Designing a minibinder against a Paenibacillus DUF4183 protein

The target was a DUF4183 domain-containing protein from Paenibacillus.

Target sequence: MLPTAARYFYMPETDLDLTESAAVAVSQFTNDEGDAVADFSTLGPNSFSNLYINGIIQPGNSYSVNPSELYFPPQSTTIYAGTPIVLETVQLTANVTV

Starting binder sequence: SSLSSEEIKAYLESFKAGLAENYQKAKELGLAEFMFEVVKATLEEELKMPIDPKNKELIKEILEHFRENPEELEAFFEELRS

Backbone model:
């Protein structure tokens, strides 16, 4: 088993108010290479995610991810402009040699 | 801008609390040590973003703290294991 990580980067240019929920489309993220992202990677039973807001890993119940968006349910928080948001997916993959 | 010692302390405590939350998931997959390397690498990538300078300073403080206090990190892991 070989662990791999994918990282997706976003920085809001205006404050993101979460009191009535918010969603950030996958198209607003860039990957490690600075390229636009078409889909977040699919999480499975051998995986976990970290969401960093200003370097602070968030509780798993404070957000959800599907291939098209990062979703924040209603909560009493504001993510201020200039705050880094990083979604990171870590998964185990089989090492296959031909 | 300059950060107070109280701001740095509060930030570090928040970082530890967040890390503890996700550590159990990584541990169940046998990825606890990989998680710490990934967290370090991700913080380093955040510093490359065009983020607010105060946020950049806070992230640097986390990285420096782990670098200078490896025994604190080890004690934190032991606490999580129990």
């Amino acid at each position: 088993m070989l662990p791999t990580a994918a990282r997706y980067f976003y920085m809001p240019e205006t404050d993101l108010d979460l009191t009535e929920s918010a969603a950030v489309a996958v198209s607003q993220f860039t990957n490690d290479e600075g390229d636009a992202v078409a889909d977040f990677s699919t999480l499975g039973p051998n995986s976990f995610s970290n969401l960093y807001i200003n370097g602070i890993i968030q509780p798993g119940n404070s957000y959800s991810v599907n291939p098209s968006e990062l979703y924040f349910p209603p909560q009493s928080t504001t993510i201020y402009a200039g705050t880094p948001i990083v979604l990171e997916t870590v998964q185990l993959t089989a090492n296959v040699t031909v | 801008s300059s950060l107070s010692s109280e701001e740095i302390k509060a930030y570090l405590e928040s970082f530890k609390a967040g890390l503890a939350e996700n550590y159990q998931k990584a541990k169940e997959l046998g990825l606890a040590e990989f998680m710490f390397e990934v967290v370090k690498a991700t913080l380093e990538e955040e510093l490359k973003m065009p983020i607010d300078p105060k946020n950049k300073e806070l992230i640097k403080e986390i990285l420096e703290h782990f670098r200078e206090n490896p025994e604190e990190l080890e004690a934190f892991f032991e606490e999580l294991r129990s």

All structures and binding outcomes here were predicted by a computer model, and none was measured.

Trial 1 made the swaps M49->Y and D52->N in a binder loop, and predicted affinity stayed about level with the starting design, the first reference. Y49 kept methionine's packing against the target's F9 and P84 and added V86. N52 gave up a backbone hydrogen bond to the target's G82 but made one to its N54. Gains and losses may have cancelled, and neither swap was kept.

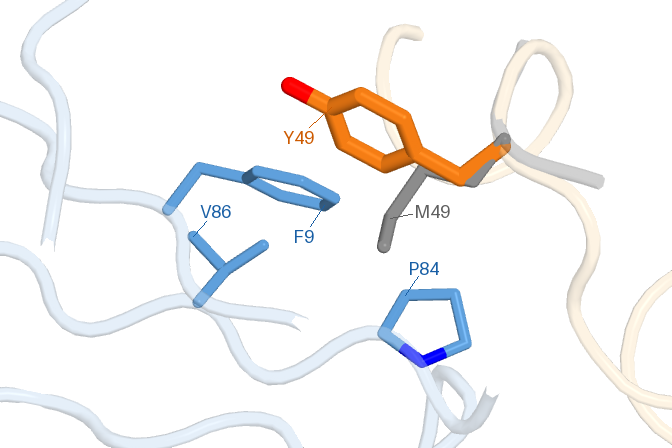
M49->Y by the target's F9, P84 and V86, with the old binder laid onto the new pose (old side chain gray, new orange, target residues blue). In every panel, a dashed line is a polar contact in that particular model; the text follows the consensus of the predictions, so the two can differ.

Trial 2 paired E45->Q with E46->R in the binder's second helix. The predicted effect was strongly negative, and the model could not place the binder reliably. In the reference, E45 lay against the target's F9, while E46 hydrogen-bonded to the backbone of its G55 and rested on P84 and V86. Arginine is longer than glutamate and cannot accept hydrogen bonds through its side chain, a plausible problem, though not one tested alone.

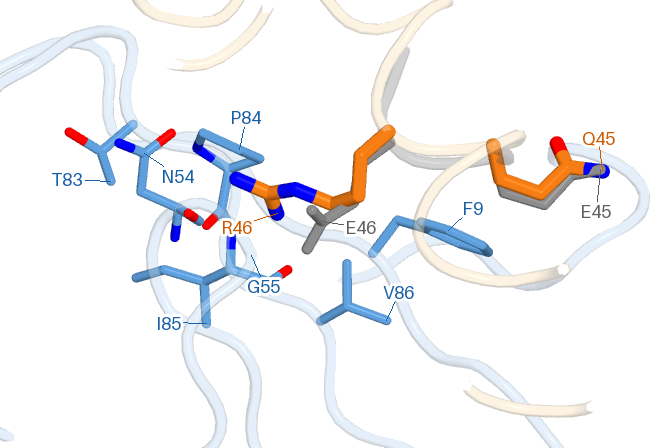
E46->R and E45->Q on the reference pose, near the target's F9, G55, P84 and V86.

In trial 3, N22->L and I59->S made the binder far less likely to bind, by the model, and left its position uncertain. N22, in the first helix, had hydrogen-bonded to the target's S49 backbone and N50, which leucine's side chain cannot do. I59, in the third helix, had packed against the target's N54, and serine offers much less surface. Either change could have been responsible.

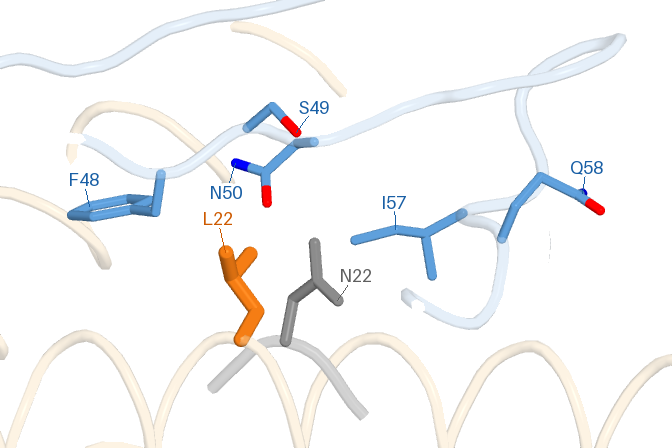
N22->L beside the target's S49, N50 and I57.

Trial 4 combined A26->I, F34->I and I59->H, for a large predicted loss with no dependable pose. The binder's A26 had touched the target's F48, and its F34 had covered the target's P3, T4 and V90. Isoleucine would add branched bulk at the first site and remove a broad ring at the second. The binder's I59 was again replaced by something more polar, but the three effects could not be separated.

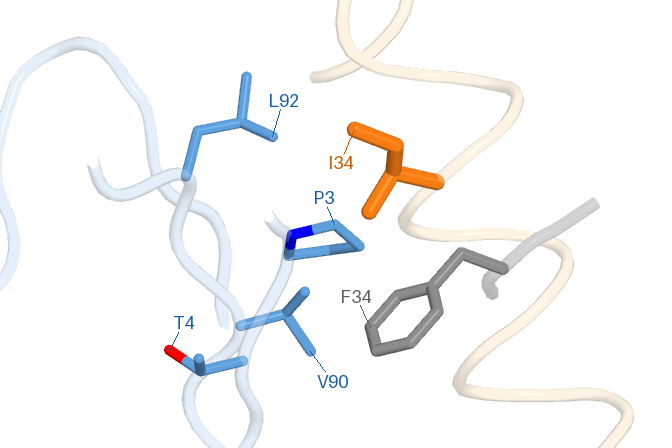
F34->I on the reference pose, by the target's P3, T4, V90 and L92.

Trial 5, L29->K with T42->F, was predicted to weaken binding sharply, and no trustworthy complex emerged. L29, ending the binder's first helix, had rested on the target's N46, S47 and F48. T42, in the second helix, had fitted among the target's R7, Y52 and V86 and hydrogen-bonded to E88. Phenylalanine lacks the hydroxyl and may have been too big, while lysine put a charge on a packing site.

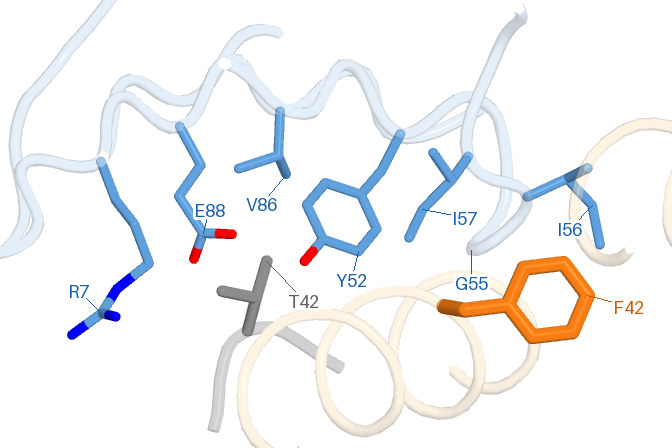
T42->F on the reference pose, among the target's R7, Y52, V86 and E88.

With F15->Y, L19->I and I51->L in trial 6, predicted affinity hardly moved. The binder's positions 15 and 19, in the first helix, went from grazing the target to packing on its I57. In the loop, L51 kept the target's P84 and traded M11 for N54 and G55. Meanwhile the binder's Y11, S14 and E21 lost contacts, so the interface seemed rearranged rather than improved. The reference stayed.

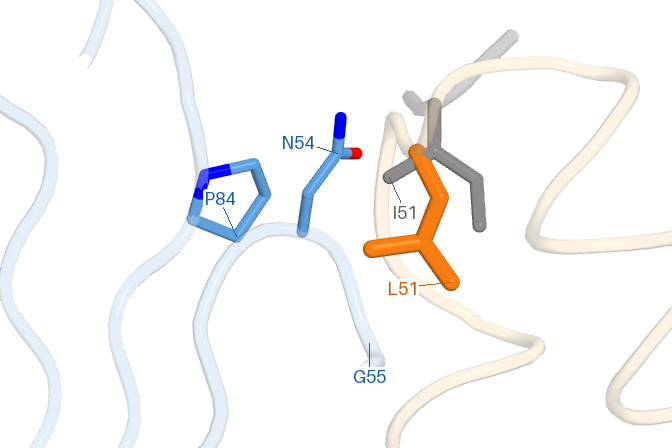
I51->L by the target's N54, G55 and P84, with the old binder laid onto the new pose.

Trial 7 introduced T42->Y, M49->F and P50->L. By the model, this variant was much less likely to bind, and it had no reliable placement. The binder's M49 had packed on the target's F9 and P84, while its P50 had only brushed M11. Since position 49 had accepted a ring in trial 1, suspicion fell more on a second aromatic residue at 42, although losing proline could also have loosened the loop.

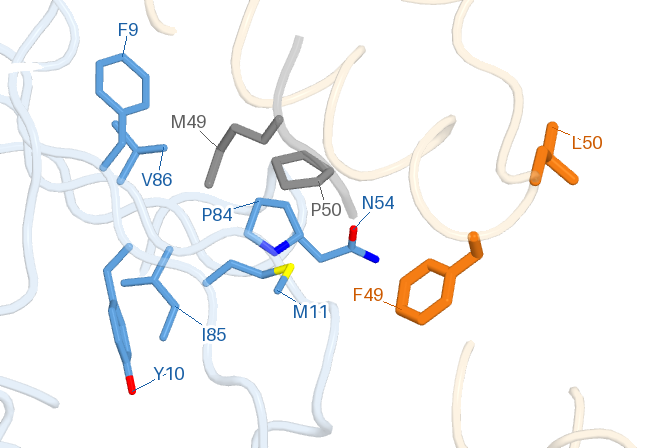
M49->F and P50->L on the reference pose, near the target's F9, M11 and P84.

Trial 8 made L31->G and D52->S, and predicted affinity was far lower, with the pose unresolved. L31, early in the binder's second helix, had packed against the target's P3, F48 and L92. Glycine leaves no side chain for that hydrophobic patch and tends to destabilize helices. It was the likelier cause, because the binder's D52 bonded to the target's G82 through backbone atoms that serine also has.

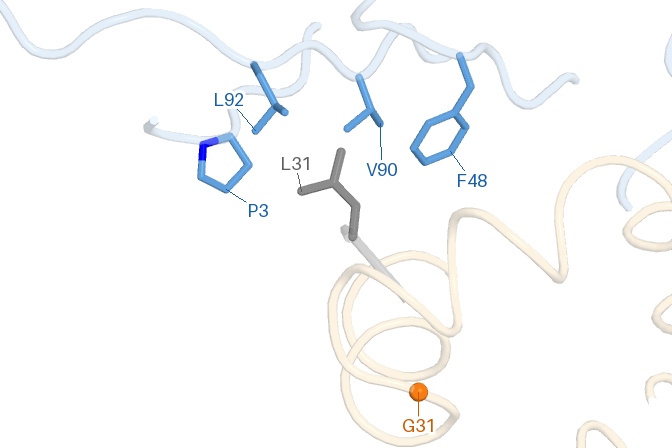
L31->G on the reference pose, facing the target's P3, F48, V90 and L92.

The two lysines of trial 9, N22->K and V38->K, brought no clear predicted gain or loss. K22 kept the hydrogen bond to the target's S49 backbone and exchanged N50 for Y63 as its other partner. K38, in the second helix, still touched the target's E88 but left A5, and the binder's T42 lost its bond to E88. Polar residues appeared tolerable at both sites, but these were not carried forward.

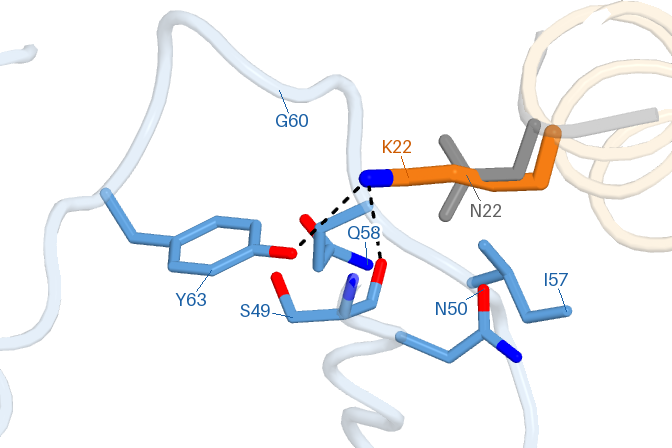
N22->K near the target's S49, N50, I57 and Y63.

Trial 10 brought together Y11->K, E21->K and L43->N. A steep predicted loss followed, and the model settled on no convincing arrangement. The binder's Y11 had hydrogen-bonded to the target's N54 backbone and packed on I56, its E21 had touched P59, and its L43 had covered G55. Removing two large, mostly nonpolar side chains may have cost packing at the interface or within the binder itself.

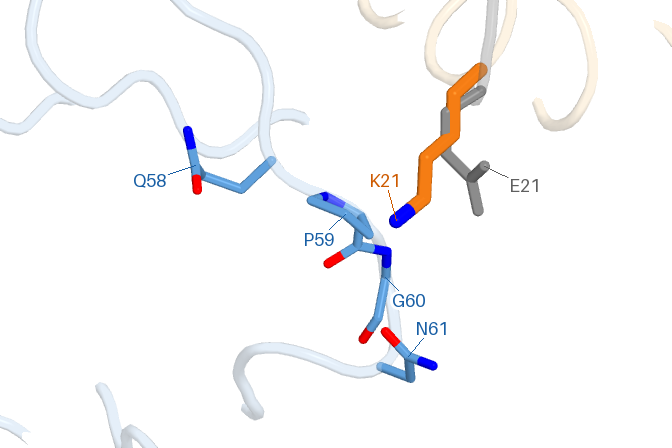
E21->K on the reference pose, beside the target's Q58, P59, G60 and N61.

Trial 11, A26->Y plus I51->V, left the binder about as likely to bind, by the model. Y26 kept alanine's contact with the target's F48 and added packing and a hydrogen bond to N50, but the binder's N22 lost its own bond to N50. The shorter V51 held the target's P84 and let go of M11. Position 26 evidently had room for a ring, yet neither swap was retained.

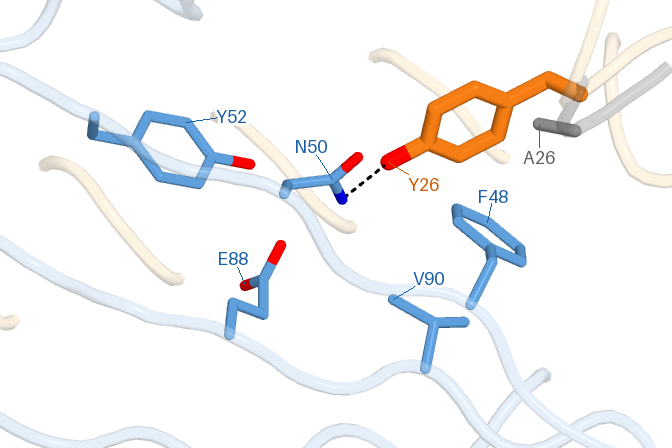
A26->Y by the target's F48, N50 and Y52.

In trial 12, V39->F and E45->N, both in the second helix, were predicted to weaken binding. V39 had packed on the target's Y52 and I57, whereas F39 reached only I57. N45 slipped off the target's F9 and only grazed R7. Removing the binder's negative charge near the target's D32 might have helped, but any benefit was apparently outweighed by lost packing on two aromatic rings.

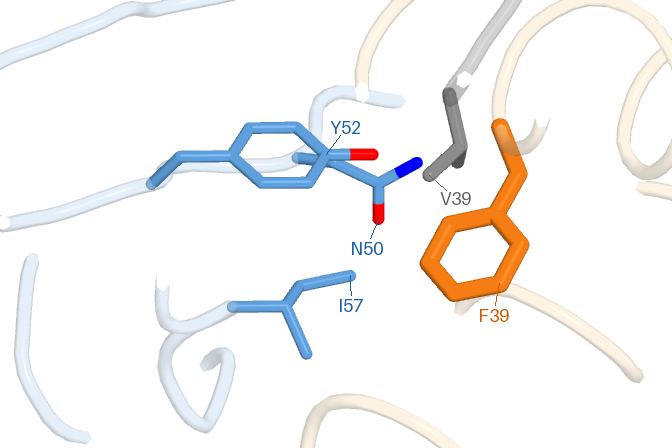
V39->F next to the target's N50, Y52 and I57.

For trial 13, L29->E with E46->W, the predicted effect was large and negative. The binder shifted, and E29 left the target's F48, touching P45, N46 and S47 instead. W46 spread across the target's Y52, N54, G55, P84 and V86 but lacked glutamate's hydrogen bond to the G55 backbone. Touching more residues did not make a better design, perhaps because the bulky ring displaced the binder.

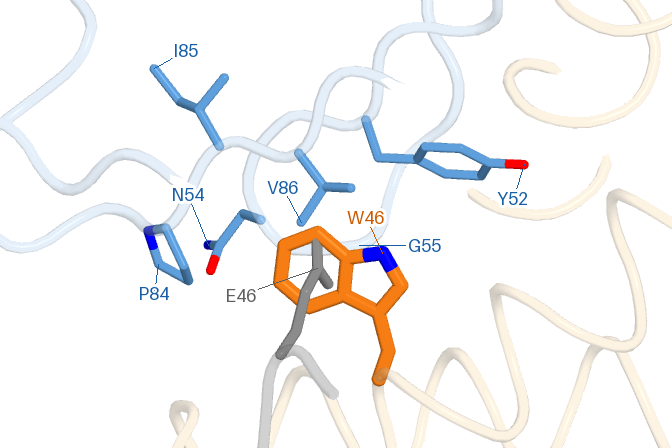
E46->W among the target's Y52, N54, G55, P84 and V86.

Trial 14 made L31->V, V38->S and A41->E along the second helix, and predicted affinity was higher. V31 preserved leucine's contacts with the target's P3, F48 and L92. S38 replaced valine's packing on the target's A5 and E88 with hydrogen bonds to R7 and E88. Where alanine had scarcely reached the target's R7, E41 formed a salt bridge with it. Polar partners plausibly suited this charged pair, though no swap could be credited alone. All three entered the new reference.

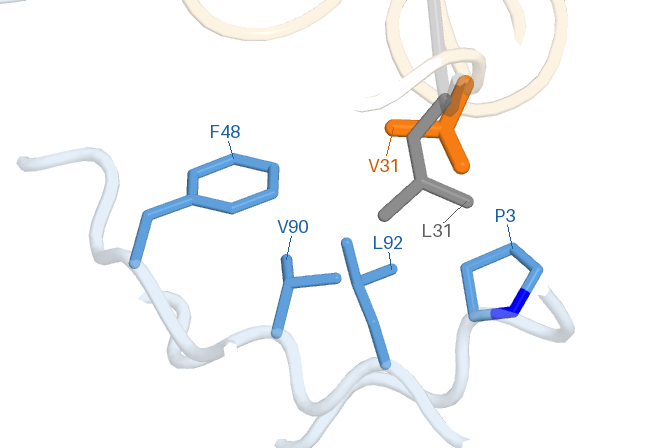
L31->V against the target's P3, F48, V90 and L92.

Trial 15 added E45->A and D52->S and gave a predicted gain over that reference. A45 still packed on the target's F9, and S52 kept the backbone hydrogen bond to its G82, so contacts did not readily explain the improvement. Shedding two negative charges may have suited an acidic target. The presence of S52 here also supported blaming glycine in trial 8. Both swaps joined the reference.

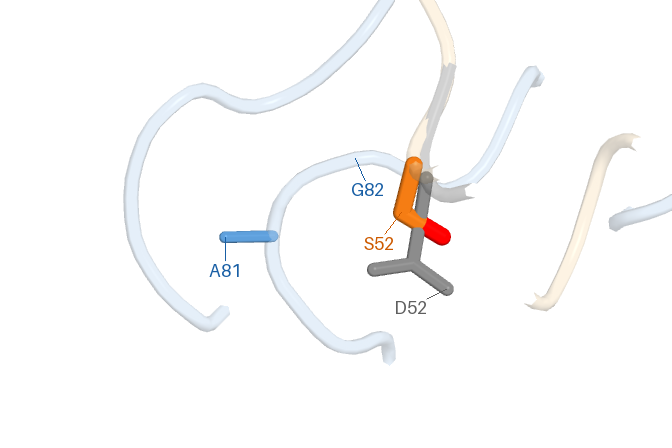
D52->S beside the target's A81 and G82.

Trial 16 changed the first helix with S14->A, F15->A and E21->Q, and predicted affinity fell far below the reference. A14 still touched the target's I56, and Q21 gained hydrogen bonds to the backbone of its G60 and N61, although the binder's N22 and M35 lost the target's I57. These changes hardly accounted for so large a drop. The binder's F15 had made little contact with the target, so it may have been supporting the binder's own fold.

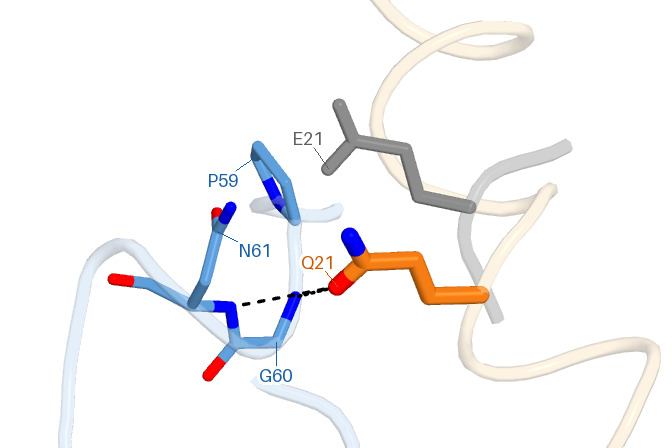
E21->Q by the target's P59, G60 and N61, with the old binder laid onto the new pose.

The best design overall came from trial 15, carrying L31->V, V38->S, A41->E, E45->A and D52->S. It was more likely to bind than the start, by the model, and its interface was predicted with confidence, although the salt bridge from trial 14 was no longer among its contacts.

Final binder sequence: SSLSSEEIKAYLESFKAGLAENYQKAKELGVAEFMFESVKETLEAELKMPISPKNKELIKEILEHFRENPEELEAFFEELRS

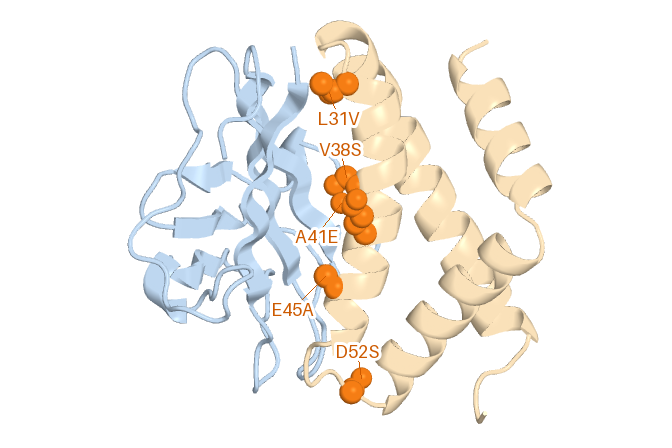
The final complex, with the target pale blue, the binder pale orange and side chains that differ from the start as orange spheres.

The predictions favored hydrophobic side chains at binder positions 29, 31 and 34, covering the target's F48, P3 and V90, and compact ones at 39 and 42 against its Y52 and V86. Near the target's R7 and E88, they favored serine at binder position 38 together with glutamate at 41. Binder position 45 did well with alanine on the target's F9, and 46 with glutamate bonded to its G55 backbone. The binder's loop suited nonpolar bulk at 49 and 51 over the target's P84, with serine at 52 meeting G82 backbone to backbone. The binder's Y11 and N55 bonded to the target's N54, and its polar N22 lay by I57.

Because swaps came in groups, the cautions were inferences. The predictions argued against rings at binder positions 39 and 42, large residues at 46, charges at 29, glycine at 31, polar replacements for I59, and stripping the binder's Y11, F15 or F34 of their rings.